# Side-chain swaps in a minibinder against a Dabb family protein

The target is a Dabb family protein from Bacillota.

Target sequence: MIVHNLLLKLQDRSSESIENTRKLLLSMGGRIEVIRDLKVFVDIRHAESSYDISLIAKFDSMDDFQTYLPHPVHVEIGNQLKSKLSAAANVCYEE

Starting binder sequence: SEEEDAKEAIKKMEEIVAEFKKLLEKLKTADEEEEEELAEEIIALMKEYHDLGQKFKDDKEVQKLVKENKPLIQEIMDRVFDFQ

Backbone model:
Amino acid sequence: MIVHNLLLKLQDRSSESIENTRKLLLSMGGRIEVIRDLKVFVDIRHAESSYDISLIAKFDSMDDFQTYLPHPVHVEIGNQLKSKLSAAANVCYEE
Amino acid sequence: SEEEDAKEAIKKMEEIVAEFKKLLEKLKTADEEEEEELAEEIIALMKEYHDLGQKFKDDKEVQKLVKENKPLIQEIMDRVFDFQ
Repeated sequence: MIVHNLLLKLQDRSSESIENTRKLLLSMGGRIEVIRDLKVFVDIRHAESSYDISLIAKFDSMDDFQTYLPHPVHVEIGNQLKSKLSAAANVCYEE
Repeated sequence: SEEEDAKEAIKKMEEIVAEFKKLLEKLKTADEEEEEELAEEIIALMKEYHDLGQKFKDDKEVQKLVKENKPLIQEIMDRVFDFQ
């Protein structure tokens, strides 16, 4: 099982902006067949070092993750978010 | 014929792959404005590439090409988006 962890920091850090982004990311579930599990959570700590959103997506293989990356649904969401983020980080690992 | 259509798709997809490699080179020296323009071009080509791969999802040669180019696709997506 391949696990992709993504952390996002938004330019507009209001609760409304964060929730809208969470819903947008969750909309990939069921639209991208290779995603076996998708979870999107909002930060509650609000420290200076904190990001705003954590995304966790699971795939059966690295081939499936590489199918996800250029998928039109993922690309469209990435395009919508491109101007809205101030930072991002990711780690992809096997479980 | 479906076989001729798949061969045309392979040719087009190979042209797009070559264009991706050129666009990656341009991204190495692009400023922020140039990166936006290149990203728009990459996104449009990526959609065409994806649609062809899906249209011929049962064609073994098309799917072999898709599999062979997955590392390149990952590299260009990582360069275009800082998040994924």

All structures and effects on binding described here are computed, not measured.

Step 1. The swaps A39F/H50Y/K70R are together expected to enhance affinity over the starting design, and the variant becomes the running best. On binder helix 2, H50 rests against target H71 and P72, while the larger Y50 also covers target T67 and P70. Binder A39 grazes target K82, and F39 finds no lasting partner. On helix 3, R70 trades the lysine's hydrogen bonds with target T67 and the D63 backbone for a salt bridge to D63, which binder K67 gives up. This step alone cannot divide the credit among the three swaps.

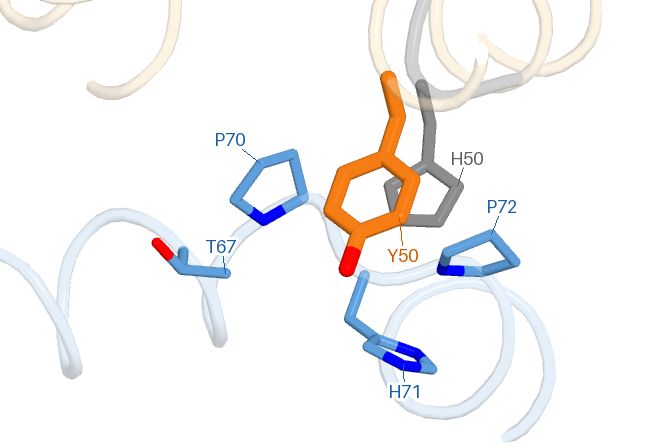
H50Y beside target T67, P70, H71 and P72, with the old side chain in gray, the new one in orange and target residues in blue. These views use one predicted model apiece and draw its polar contacts as dashes; the discussion ignores those that don't recur across predictions.

Step 2. I43V/M77K/Q84E is expected to reduce affinity sharply and is discarded. In the running best, binder I43 on helix 2 lies against target V75 and N79, and binder M77 on helix 3 against target L69 and V75. The binder's last residue, Q84, touches target L69 and hydrogen-bonds to target H4 through its backbone. The variant cannot be placed reliably on the target, so its contacts are unknown. A lysine's charge may suit the nonpolar patch poorly, but any of the swaps could contribute.

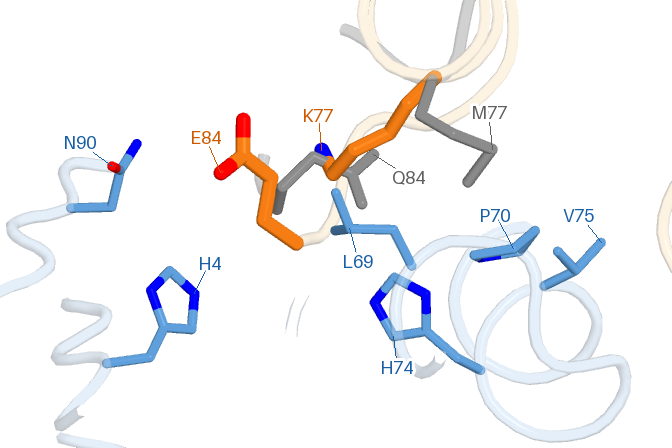
Q84E and M77K with target H4, L69, P70, H74, V75 and N90.

Step 3. Y50H restores the original histidine and is expected to reduce affinity, so Y50 stays. The smaller ring keeps target H71 and P72 but loses T67 and P70. Added contacts from binder K47 to target P72 and from binder M77 to target P70 do not make up for it. This suggests that the tyrosine's wider coverage supplies at least part of the gain in step 1.

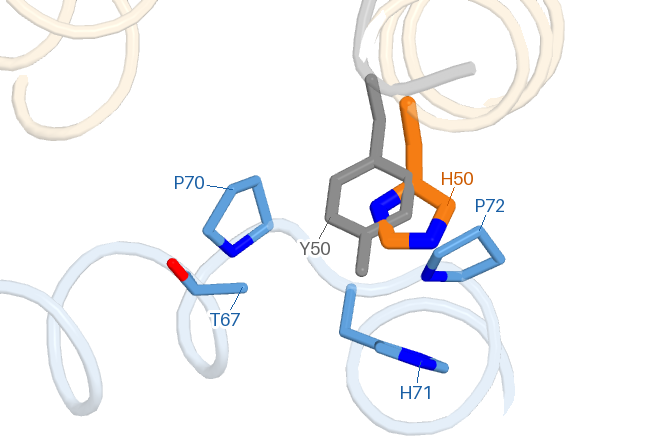
Y50H next to target T67, P70, H71 and P72.

Step 4. With K47E, expected affinity is essentially unchanged, and the running best keeps K47. Neither lysine nor glutamate at this helix 2 position holds a persistent contact with the target here, which may be why reversing the charge matters so little.

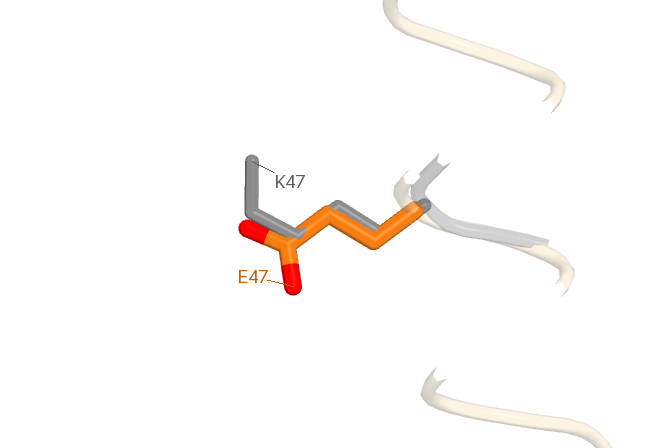
K47E, with no target residue near enough to draw.

Step 5. Q54I is expected to reduce affinity and is not kept. Binder Q54, on helix 2, only brushes target T67, and isoleucine makes no regular contact. A polar side chain may suit this rim position better, though so small a change in contacts does not explain the result.

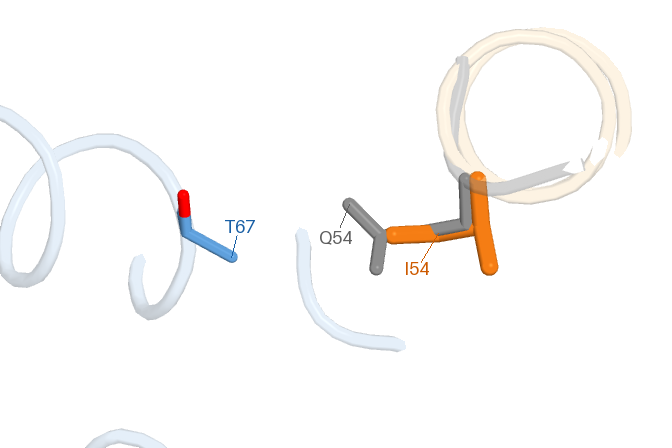
Q54I alongside target T67.

Step 6. The swap F81T is expected to enhance affinity and joins the running best. In the binder's C-terminal loop, F81 spreads over target V75, G78, N79 and K82, whereas the small threonine just skims G78. Other contacts shift as well: binder F39 reaches target K82, binder K47 reaches target P72, and binder F83 leaves target K82 and L85 and gains L25. One reading is that the bulky ring at 81, despite its own contacts, keeps its neighbours from a better fit.

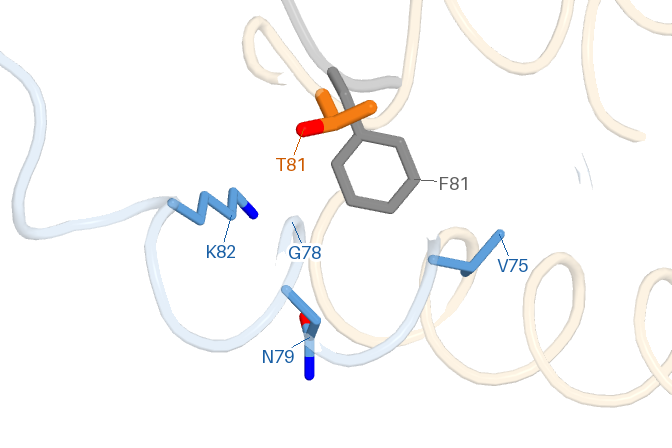
F81T with target V75, G78, N79 and K82.

Step 7. A large reduction in affinity is expected from M77Q, so methionine is retained. Binder M77 lays a flexible, nonpolar chain against target L69 and V75. Glutamine still touches V75 and adds hydrogen bonds to target H74 and the L69 backbone. Binder R79 and V80 also gain backbone hydrogen bonds, but binder I43 loses target V75, binder M46 moves from target P70 to V75, and binder R70 loses its salt bridge. The new hydrogen bonds apparently cannot pay for burying a polar amide and disturbing the surrounding fit.

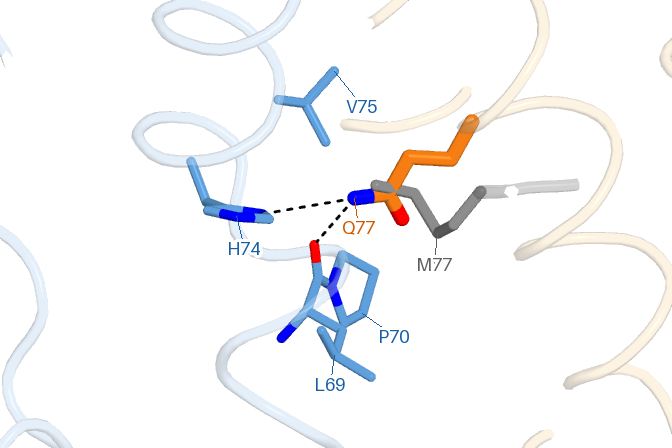
M77Q among target L69, P70, H74 and V75.

Step 8. F83H is expected to reduce affinity greatly, and the running best stands. From the binder's terminal loop, F83 sits in a mostly hydrophobic pocket formed by target L6, L25, M28, H74, I77, G78 and L81, and its backbone hydrogen-bonds to H74. No dependable binding arrangement emerges for the variant. Histidine is also a flat ring, but it is smaller and more polar, so it probably fills the pocket less well and costs more to take out of water.

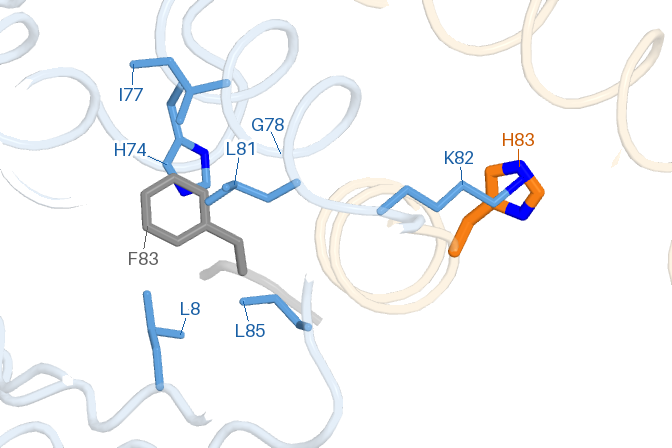
F83H, overlaid on the earlier design's pose, with target L8, H74, I77, G78, L81, K82 and L85.

Step 9. Y50F is expected to enhance affinity, giving a new running best. Phenylalanine covers the same target residues as tyrosine, namely T67, P70, H71 and P72, so the contacts do not account for the gain. The ring seems to be the useful part, as aromatic faces stack well on prolines. The hydroxyl may only add a cost when partly buried.

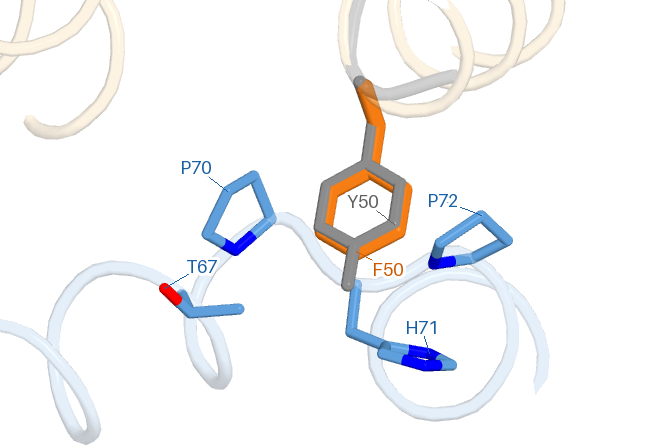
Y50F facing target T67, P70, H71 and P72.

Step 10. For M46A/P71G/Q74T, expected affinity falls steeply, and none of the swaps is carried forward. In the running best, binder M46 on helix 2 leans on target P70. On helix 3, binder P71 has no stable contact and binder Q74 lightly touches target L69. The variant's placement is too uncertain to read contacts from, and this step alone does not show which swap is responsible.

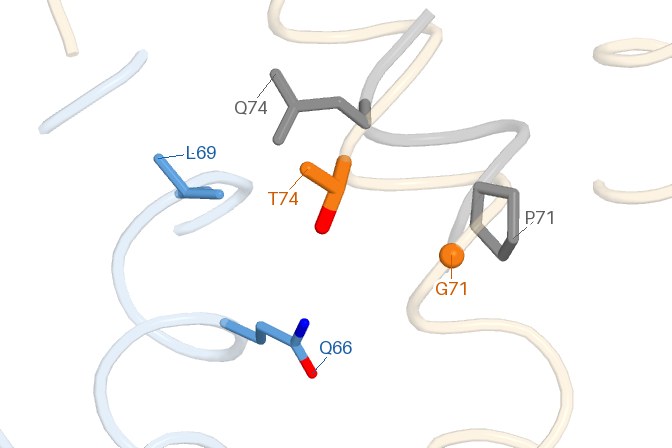
Binder swaps Q74T and P71G with target Q66 and L69.

Step 11. Q74T on its own is expected to leave affinity about the same, so Q74 remains. Glutamine grazes target L69, and threonine grazes both Q66 and L69. Meanwhile binder Q84 exchanges target L69 for N90 and gains a backbone hydrogen bond to target H74. Since threonine is tolerated, the loss in step 10 more likely comes from the other swaps or from the combination.

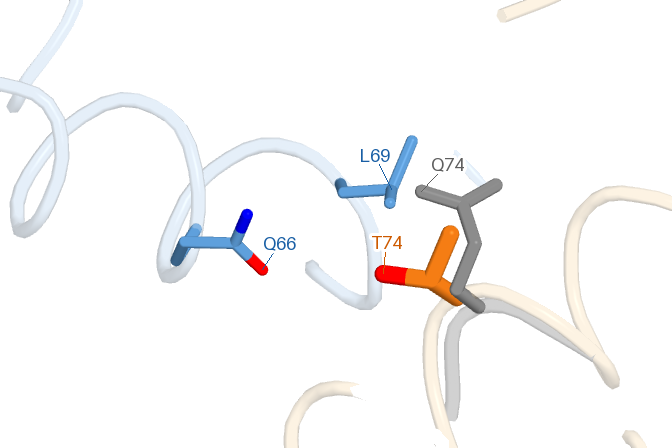
Q74T near target Q66 and L69.

Step 12. D78G is expected to reduce affinity and is set aside. Neither residue at this helix 3 position engages the target steadily. Elsewhere, binder K47 loses target P72, binder Q74 settles against target L69, and binder Q84 leaves L69 and gains a backbone hydrogen bond to target H74. Glycine favors helices poorly, so it may act indirectly by loosening the stretch that leads into the terminal loop.

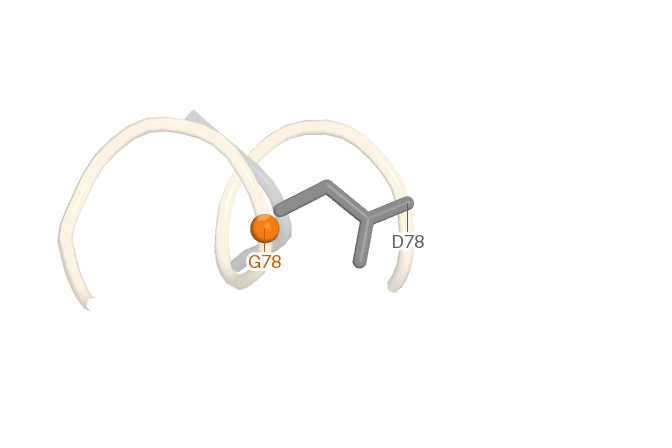
D78G, with no target residue within drawing range.

Step 13. With F50H, a reduction in affinity is expected, and the running best keeps phenylalanine. As in step 3, histidine holds target H71 and P72 but misses T67 and P70. The predicted order at binder position 50 is thus phenylalanine, then tyrosine, then histidine, consistent with a surface that prefers a broad, nonpolar ring.

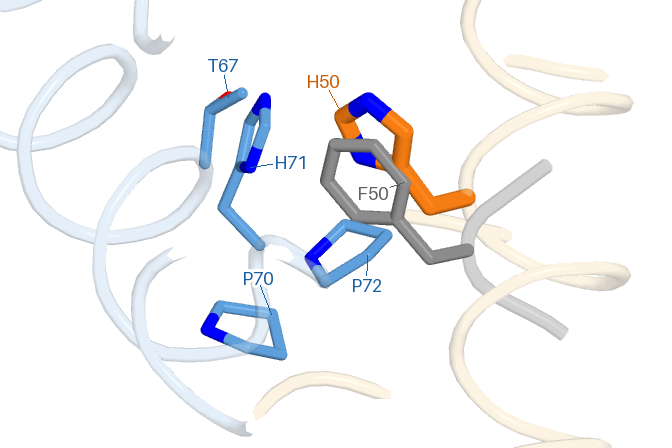
F50H beside target T67, P70, H71 and P72.

Step 14. M46A alone is expected to reduce affinity severely, so M46 stays. Methionine reaches target P70 and alanine does not. Binder Q74 and Q84 pick up hydrogen bonds to target Q66 and H74 respectively, without rescuing the design. The long side chain probably fills space between helix 2 and the target, and its removal could be enough to explain step 10, although P71G is not examined separately.

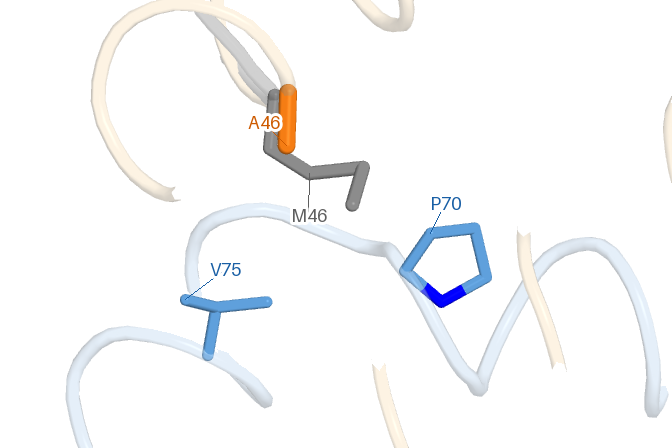
M46A with target P70 and V75.

Step 15. Q74V is expected to bring a large drop in affinity and is dropped. Where glutamine only brushes target L69, valine presses against target Q66. Binder M77 also gains target P70, and binder Q84 gains a backbone hydrogen bond to target H74, so the contacts offer no clear cause. The tolerated threonine has nearly the same shape as valine, with a hydroxyl in place of one methyl group. This points to a need for polarity at binder position 74 more than for a particular size.

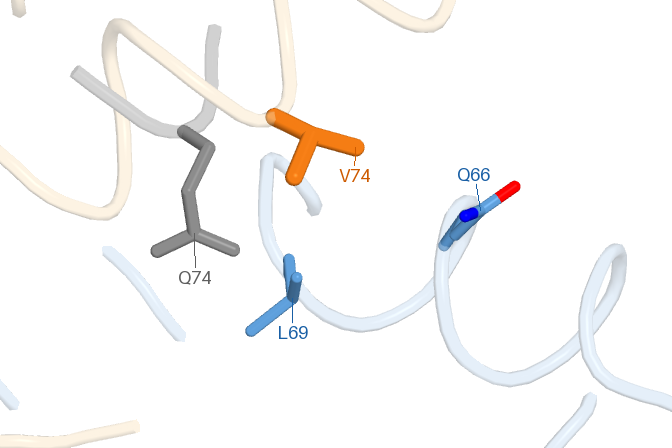
Q74V near target Q66 and L69.

Step 16. Q54L is expected to reduce affinity, leaving the running best as it is. Like isoleucine in step 5, leucine loses the glutamine's faint contact with target T67 and makes no firm one of its own. Leucine is comfortable in helices, so the shared loss of polarity is a likelier cause than helix strain.

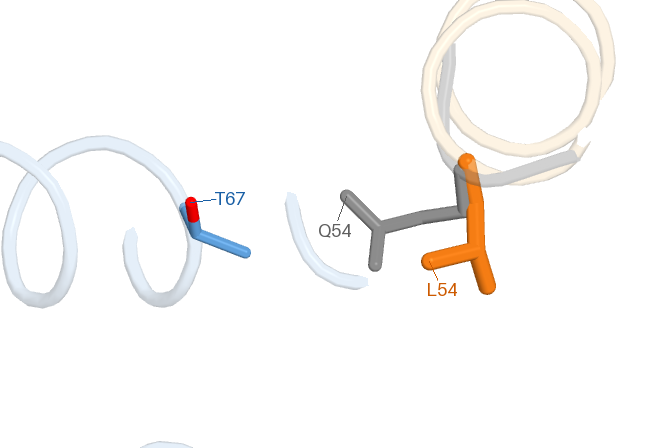
Q54L alongside target T67.

Step 17. From Q84F, a strong reduction in affinity is expected, and glutamine is kept. Binder Q84 lies against target L69, with backbone hydrogen bonds to target H4 and Y68. Phenylalanine instead contacts target L6, L25, H74 and G78, which line the pocket used by binder F83. F83 in turn loses target L25 and M28 and its hydrogen bond to H74. The two rings appear to compete for one pocket, at a cost that new backbone hydrogen bonds from binder R79 and V80 do not offset.

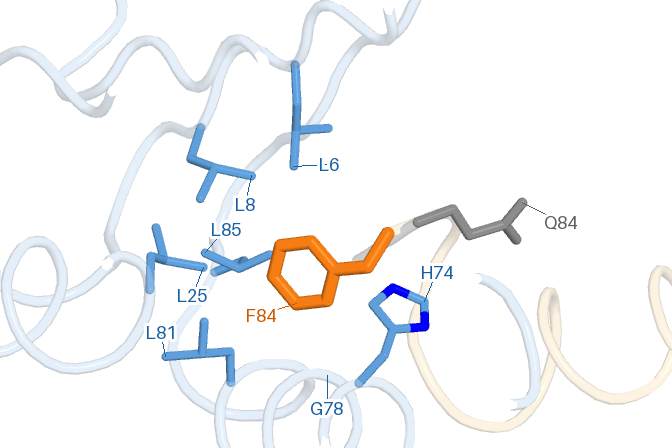
Q84F among target L6, L8, L25, H74, G78, L81 and L85.

Step 18. K22E is expected to make no appreciable difference to affinity and is not adopted. The position lies on binder helix 1, and neither side chain has a sustained contact with the target.

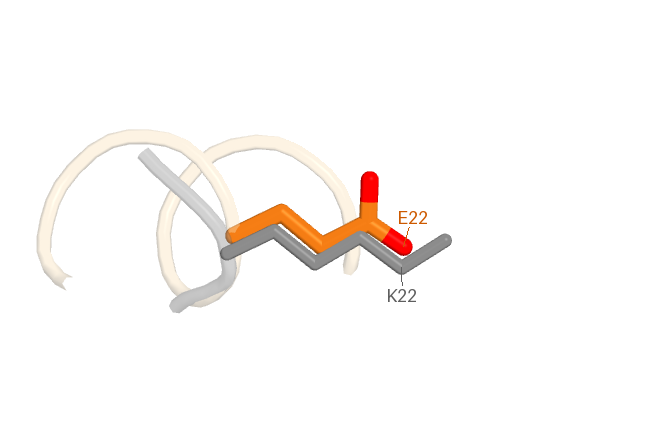
K22E, with no target residue close enough to show.

The best design overall is the one from step 9. It carries A39F/H50F/K70R/F81T, has a confidently predicted interface, and is expected to have much higher affinity than the starting design.

Final binder sequence: SEEEDAKEAIKKMEEIVAEFKKLLEKLKTADEEEEEELFEEIIALMKEYFDLGQKFKDDKEVQKLVKENRPLIQEIMDRVTDFQ

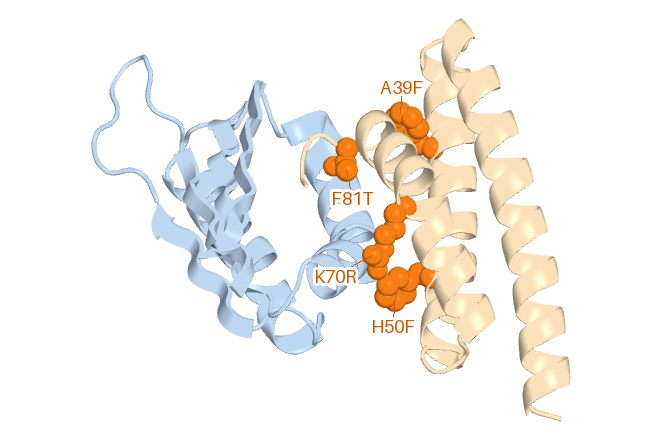
The whole final complex, with the target in pale blue, the binder in pale orange and side chains that differ from the start as orange spheres.

Against this target, the predictions favor nonpolar side chains in three places. A phenylalanine at binder position 83 fills the pocket around target L6, L8, L25, M28, I77 and L81. Methionines at binder positions 46 and 77 cover target P70, L69 and V75. A phenylalanine at binder position 50 spans target T67 and P70 to P72. Around these, binder Q84 ties the chain end to target H4 and Y68 through its backbone. Binder F39 and I43 meet the target helix bearing V75, N79 and K82, and binder R70 pairs with target D63, though no swap isolates the worth of these three.

At the binder's edges, the predictions favor a small residue such as threonine at 81 and polar side chains at 54 and 74, and they tolerate charge reversal at 22 and 47. They disfavor histidine at 50 or 83, a polar replacement for M77, shortening M46 to alanine, glycine at 78, and a second aromatic ring at 84 that could compete with F83.